The nanobody covered a largely helical face of an acyl carrier protein from Gammaproteobacteria, where exposed hydrophobic side chains lay beside a run of acidic residues and a short loop.

Target sequence: MNTRKNEIERRICELLASYLESSNHPELEAHGEITGDTNLASDFTLDSFQIMEFMMEIEESFDILIDVNSLSNSHTVSDLAEIVISSLDDTAG

Starting nanobody sequence: QVQLVESGGGLVQAGGSLRLSCAASGIDFEDFLVAWYRQDPGKQRALVARIFNEKYIRYDDSVKGRFTISRDNAKNTVHLQMNSLKPEDTAVYYCNALDIGLLKQYWGQGTQVTVSS

Modelled complex:
């Protein structure tokens, strides 16, 4: 079974781990597995700038343009995957 | 009081150049996602270029290679260098600033760019 959202979540999890490693984030080593339920703000204490910067990494990785005005409630990897899916569907039409 | 003021618009012949500027007061652009939008008559505003910082810059495909967005945090300004202008670039151009922490937008009043053939 191939769920598009699960694949996108997996890629976002990999990007998040890489982003946190490059910033030497102390909580990455103590945190367990990064999953779709991972919350960027509460699990890793990322501020708004870091979250926006990570969103820019997602844009580059998926080669999409994200509607950043709709990010106010997007705090988990699963939420970000939905945003990516929405952006891909807009360009696929 | 937040205020965005665009300047640099005008009438130019096809193939020419213009440099738009957006000066901000009441906010520090360093804390904002800043963009230029355009609006054609009867249409919604469309993204032309957006800058988070020097590493993360995005352009609409139609202007890529011709337009350059830049930010000067010390002067609290953002610019759009518009080269190789075409008649289809004719529009009102708006400066937009999104507060990254609050996700609140501010808009300028717009500046007209007219490219004659």
């Amino acid at each position: 079974m191939n769920t598009r959202k699960n694949e996108i979540e997996r890629r976002i999890c990999e990007l998040l781990a890489s982003y946190l490693e490059s910033s030497n984030h102390p909580e990455l080593e103590a945190h367990g597995e990064i999953t779709g339920d991972t919350n960027l703000a509460s699990d890793f204490t990322l501020d708004s700038f870091q979250i926006m910067e990570f969103m820019m990494e997602i844009e580059e990785s998926f080669d999409i343009l994200i509607d950043v005005n709709s990010l106010s409630n997007s705090h988990t990897v699963s939420d970000l995957a939905e945003i990516v899916i929405s952006s891909l569907d807009d360009t696929a039409g | 009081q937040v205020q965005l003021v665009e300047s640099g618009g005008g009438l130019v012949q096809a193939g020419g150049s213009l440099r738009l500027s957006c000066a901000a007061s009441g906010i520090d652009f360093e804390d904002f996602l800043v963009a230029w939008y355009r609006q054609d008559p009867g249409k919604q505003r469309a993204l032309v270029a957006r800058i988070f910082n020097e590493k993360y810059i995005r352009y609409d495909d139609s202007v890529k290679g011709r337009f350059t967005i830049s930010r000067d945090n010390a002067k609290n300004t953002v610019h759009l260098q518009m080269n190789s202008l075409k008649p289809e670039d004719t529009a009102v151009y708006y400066c937009n600033a999104l507060d990254i922490g609050l996700l609140k937008q501010y808009w300028g009043q717009g500046t007209q760019v007219t490219v004659s053939s």

Residues were numbered sequentially along each chain, not by an antibody scheme. The binder's CDR2 lay across target F49, M52 and M56 and the neighbouring glutamates, while CDR3 reached target S48, V68, L71 and S72. All structures and binding changes were computational predictions, not laboratory measurements. Each design was compared with its parent, the best sequence up to that point.

The first design changed R to G at position 50 and Q to L at position 105. In CDR2, R50 had rested against target M56 and formed a salt bridge with E59, while Q105 in CDR3 had only grazed target N69. Predicted affinity fell sharply, and no reliable binding pose emerged. Losing the arginine's charge and packing was a plausible cause, although the mutations were not tested separately.

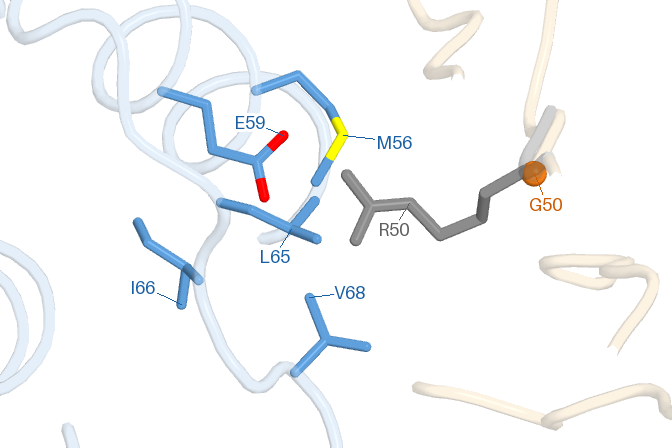
R to G at position 50, overlaid on the parent's pose, with the old side chain gray, the new residue orange and target M56, E59, L65, I66 and V68 blue. Dashes in these pictures mark polar contacts in a single prediction; the text follows the consensus of the predictions, so the two can differ.

The next design combined L to I at position 33, in CDR1, with I to A at position 100, in CDR3. L33 had touched target V68, and I100 had covered target S48, F49 and M52. The predicted effect was negative. I33 now met target M52, A100 no longer reached target S48, and binder F52 lost contact with target M52. Alanine may have been too small to cover this patch, or the shift at position 33 may have disturbed it.

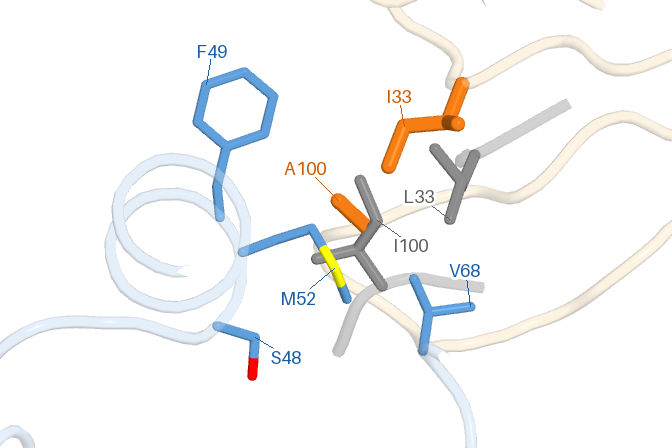
I to A at position 100 and L to I at position 33, with target S48, F49, M52 and V68.

Within CDR2, R to V at position 50 was paired with F to D at position 52. R50 had supplied the salt bridge to target E59, and F52 had lain across target F49, M52, E53 and M56. The pair was predicted to weaken binding greatly. The complex could not be modelled with confidence, but removing a positive charge and putting a carboxylate beside hydrophobic and acidic residues were both likely to be costly.

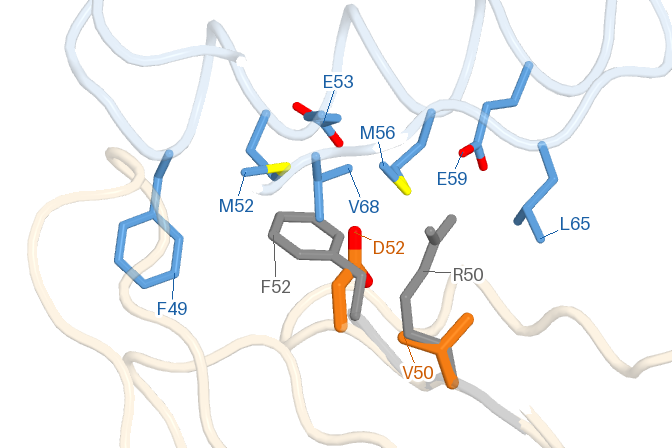
R to V at position 50 and F to D at position 52, overlaid on the parent's pose, with target F49, M52, E53, M56, E59, L65 and V68.

Another design made R to N at position 50 and I to T at position 100, replacing the partner of target M56 and E59 and the side chain over target S48, F49 and M52. Predicted affinity fell. N50 made a hydrogen bond to target E59 but left M56, and T100 left target F49. New framework contacts with target D67 came alongside losses at E57 and S72. The more modest reach of both polar replacements probably cost hydrophobic packing.

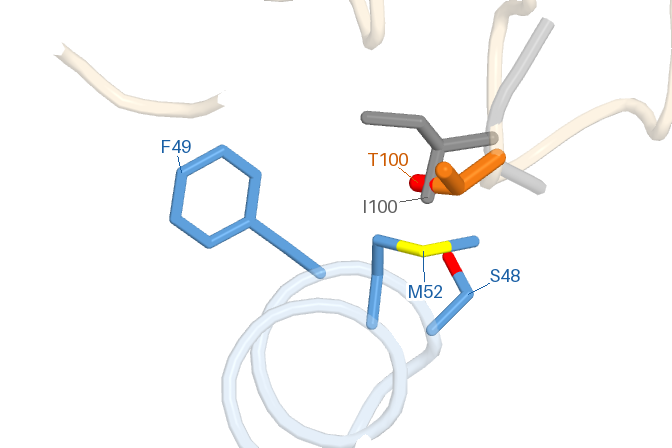
I to T at position 100, with target S48, F49 and M52.

F to I at position 52 came next, with K to R at position 55. F52 had occupied the patch around target M52 and M56, and K55 had formed a salt bridge with target E57. These mutations were predicted to weaken binding. I52 kept the same partners, whereas R55 left target E57 and merely brushed S22. Binder N53 and R58 gained polar contacts, so the contacts gave no clear explanation, though the branching of isoleucine near the backbone may have fitted poorly.

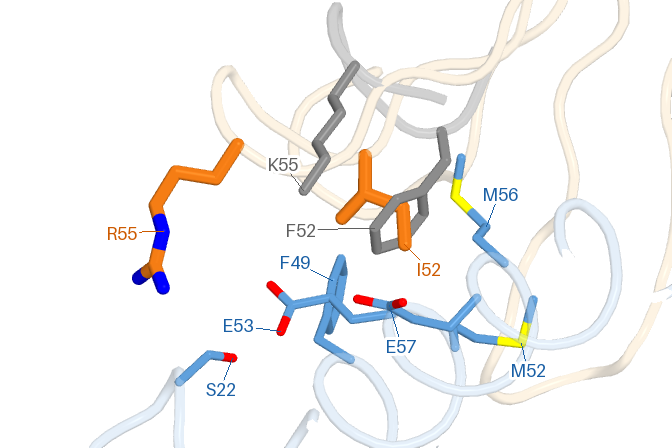
F to I at position 52 and K to R at position 55, with target S22, F49, M52, E53, M56 and E57.

The following design carried F to L at position 52 and L to V at position 98. F52 had contacted target F49, M52, E53 and M56, and L98 in CDR3 had leaned on target V68. Predicted affinity rose, and this design became the parent. Both smaller residues kept their partners. Binder R58 gained packing against target E59, although K55 lost its salt bridge and binder D61 approached the similarly charged target D63. Less bulk may have let the surfaces settle together, but neither mutation could be credited alone.

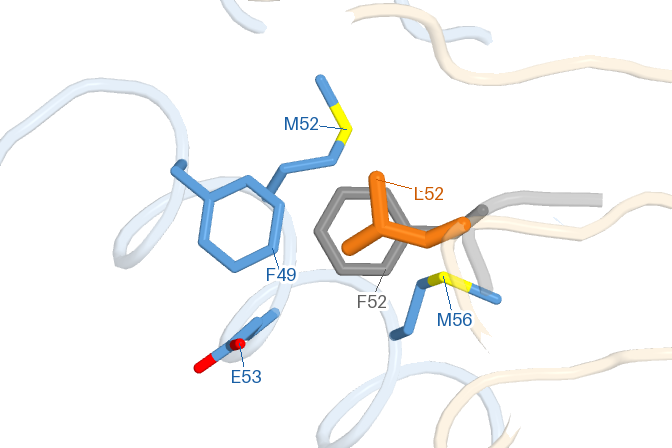
F to L at position 52, with target F49, M52, E53 and M56.

On this parent, L to W at position 52 was combined with R to I at position 58. L52 had sat on the methionine patch. R58, also in CDR2, had lain against target E59 and L65, formed salt bridges with E60 and D63, and hydrogen bonded to the I64 backbone. The predicted effect was strongly negative, and the binder's placement became uncertain. Isoleucine could not supply that polar network, and tryptophan may have crowded the patch.

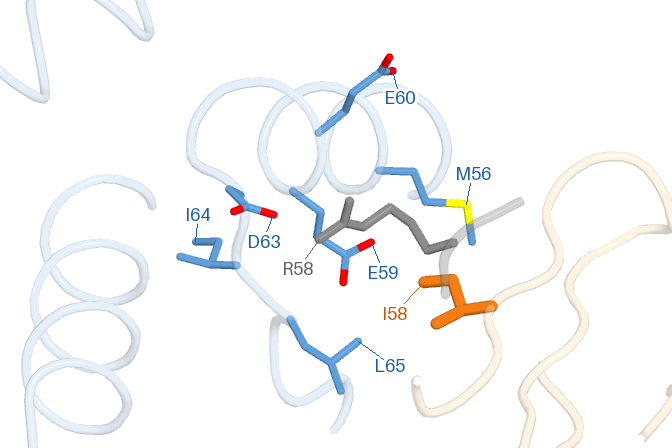
R to I at position 58, with target M56, E59, E60, D63, I64 and L65.

A single mutation, G to A at position 101, altered a CDR3 residue that had only skimmed target S48. Predicted affinity was essentially unchanged, and the parent was retained. A101 made the same marginal contact, suggesting that its methyl group found little to engage.

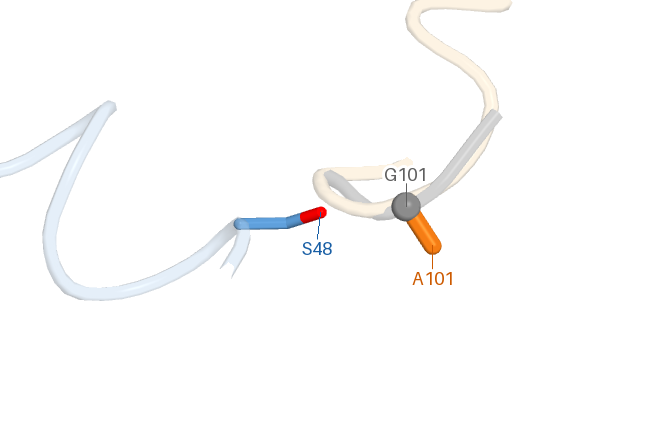
G to A at position 101, with target S48.

The adjacent mutation, I to P at position 100, replaced a side chain that touched target S48 and F49 in this parent. It was predicted to strengthen binding and was carried forward. Proline touched the same residues, so new partners did not explain the gain. Its ring restricts the backbone and may have held CDR3 in a suitable shape while preserving a nonpolar surface.

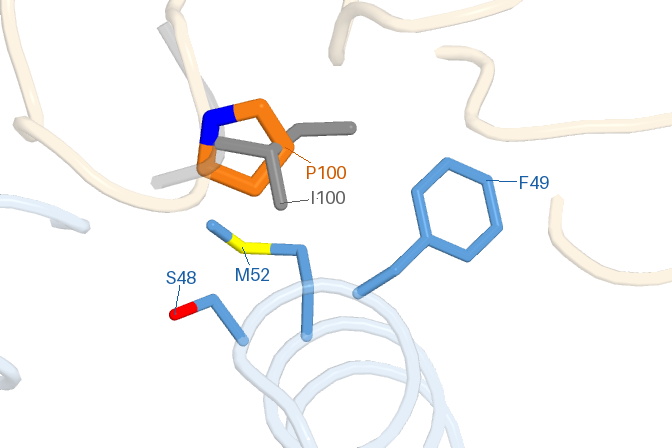
I to P at position 100, with target S48, F49 and M52.

In CDR1, E to D at position 30 was made together with L to P at position 33. E30 had been at the fringe of target F49, and L33 by now rested on target M52. Predicted affinity dropped steeply, with no dependable pose to inspect. Proline lacks a backbone amide hydrogen and may have disrupted the strand at the end of CDR1, though a contribution from D30 could not be excluded.

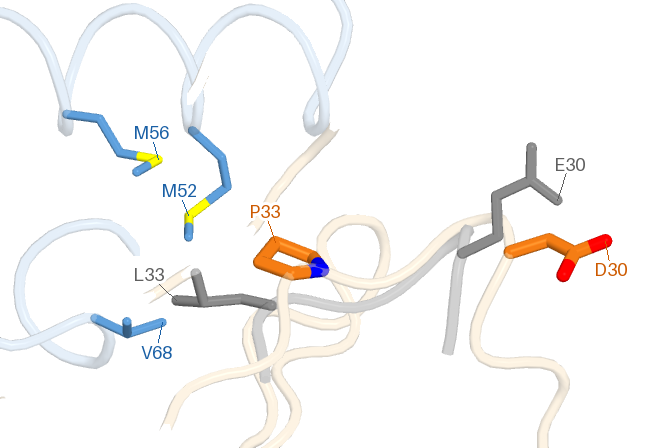
L to P at position 33 and E to D at position 30, with target M52, M56 and V68.

L to R at position 33 was then joined by N to Y at position 53, in CDR2. L33 had contacted target M52, and N53 had hydrogen bonded to target E53. The design was predicted to weaken binding severely. R33 turned to target V68, and Y53 scarcely reached target F49. Despite gains at binder K55 and P100, L52 lost target F49 and E53, and R50 lost a hydrogen bond to the backbone of target I66. The larger residues probably displaced CDR2.

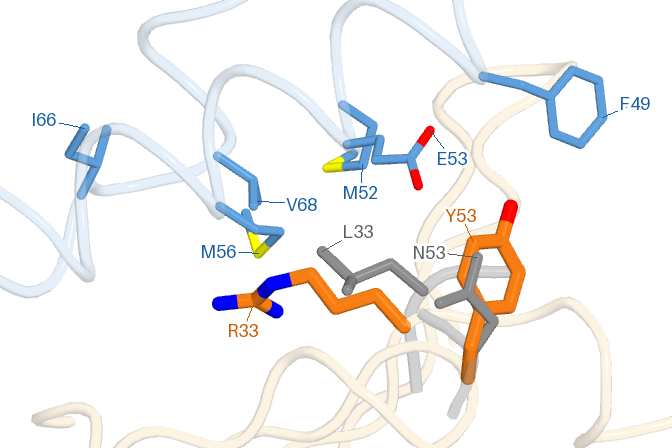
L to R at position 33 and N to Y at position 53, with target F49, M52, E53, M56, I66 and V68.

The next pair was Y to L at position 56 and G to K at position 101. Y56 in CDR2 had stretched over target E53, M56 and E57, with a hydrogen bond to E57, while G101 had lain just within reach of target S48. The predicted effect was negative. L56 lost both interactions with target E57, and K101 gained a backbone hydrogen bond to target S48. Losing the tyrosine's ring and hydroxyl may have outweighed that gain.

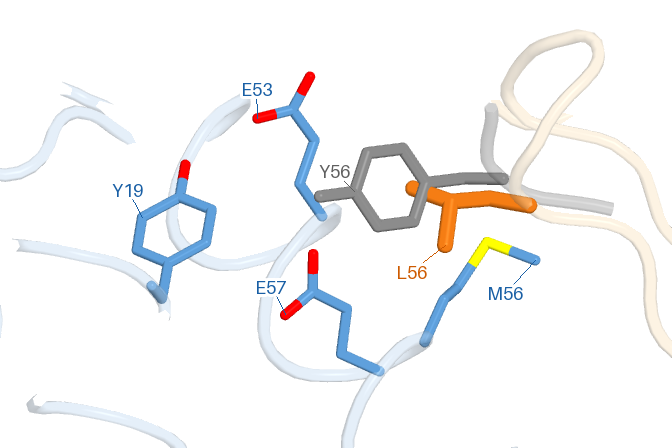
Y to L at position 56, with target Y19, E53, M56 and E57.

V to M at position 34 changed a CDR1 residue that had made no consistent contact with the target. The predicted effect was about neutral, so the parent stayed. M34 also remained off the interface, and added packing between binder P100 and target M52 brought no evident benefit.

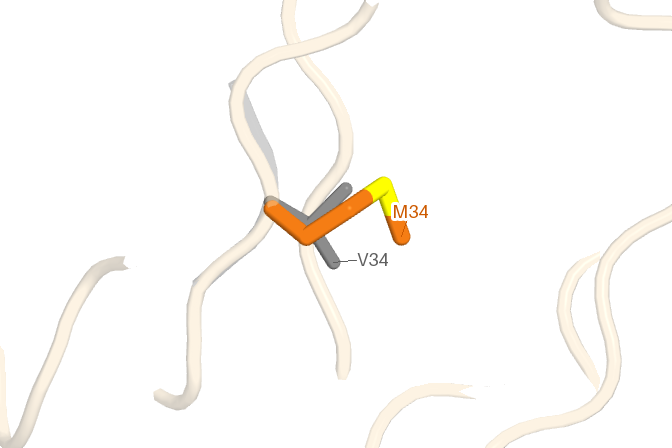
V to M at position 34, with no target residue near enough to be drawn.

N to T at position 53 was then tried with G to A at position 101. N53 had held a hydrogen bond to target E53, and G101 had lightly touched target S48. Predicted affinity rose, and both mutations entered the parent. T53 lay against target F49, and A101 made a backbone hydrogen bond to target S48. Threonine's methyl group may have suited the aromatic ring. Alanine alone had been neutral, which pointed toward threonine, but that test had preceded the proline at position 100.

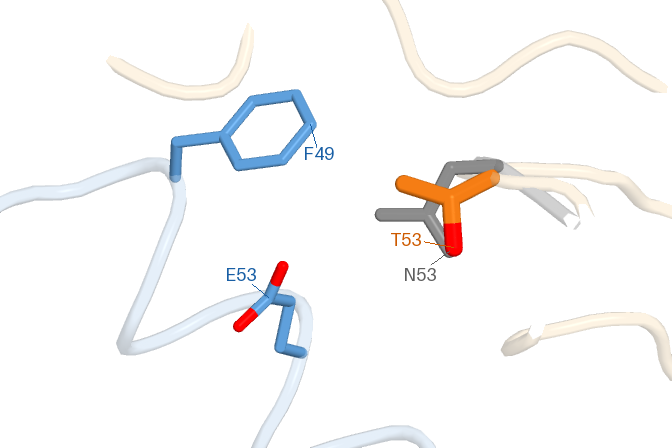
N to T at position 53, with target F49 and E53.

Another design combined V to M at position 34 with Q to H at position 105. V34 had lacked a stable target partner, whereas Q105 by now hydrogen bonded to target N69. The predicted effect was positive, and both were kept. H105 preserved the hydrogen bond, M34 stayed off the interface, and binder R58 lost its packing against target L65. The contacts did not explain the gain. Since methionine had been neutral in an earlier parent, histidine was the likelier contributor, perhaps as a more rigid hydrogen bonding partner.

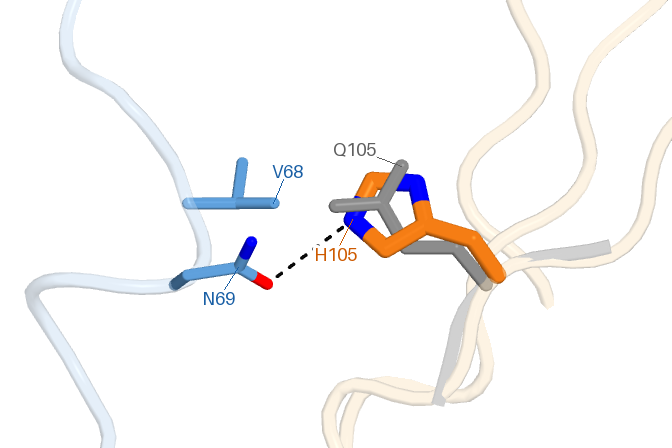
Q to H at position 105, with target V68 and N69.

D to Y at position 31, in CDR1, was paired with R to P at position 58. D31 had hardly met target F49. R58 had contacted target M56 and E59, bonded to the E59 and I64 backbones, and formed salt bridges with E60 and D63. Predicted affinity fell far below that of the parent. Y31 settled on target F49 and P58 on target M56 and L65, but the arginine's polar network vanished, and binder Y56 and V98 lost packing. The added hydrophobic contact apparently could not compensate, and proline may also have strained the backbone.

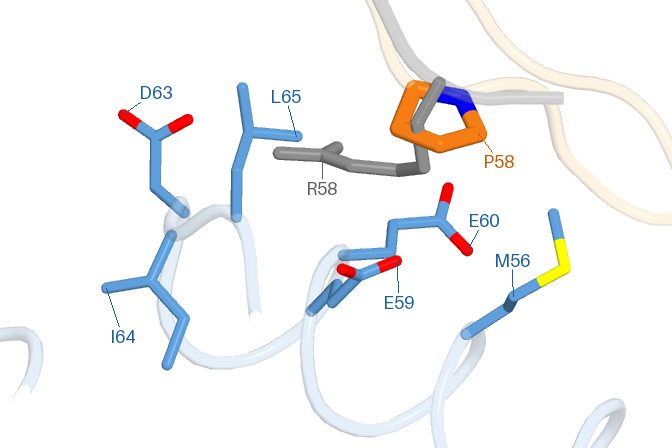
R to P at position 58, with target M56, E59, E60, D63, I64 and L65.

The best design therefore carried M34, L52, T53, V98, P100, A101 and H105. Its interface was modelled with confidence, and its predicted binding was much stronger than that of the starting nanobody.

Final nanobody sequence: QVQLVESGGGLVQAGGSLRLSCAASGIDFEDFLMAWYRQDPGKQRALVARILTEKYIRYDDSVKGRFTISRDNAKNTVHLQMNSLKPEDTAVYYCNAVDPALLKHYWGQGTQVTVSS

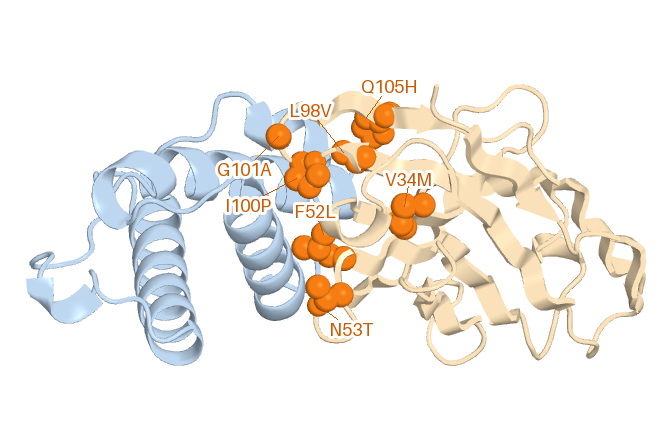
The final complex, with the target pale blue, the binder pale orange and side chains that differ from the start shown as orange spheres.

Overall, the predictions favored moderately sized, largely nonpolar side chains over target F49, M52 and M56: leucine at binder positions 33 and 52, threonine at 53 and proline at 100. Only the proline's benefit was shown in isolation. Along the target's acidic stretch, they favored long side chains that combined packing with polar bonds, namely binder R50 for E59, Y56 for E57, and R58 for E60, D63 and the loop backbone. Binder V98 and L103 covered target V68 and L71, and H105 offered a hydrogen bond to target N69.

The predictions disfavored designs that removed either arginine or Y56, put aspartate, isoleucine or tryptophan at position 52, replaced L33, or reduced position 100 to alanine or threonine. Each of these warnings came from paired mutations, and the most consistent was to keep the arginines facing the target's acidic residues.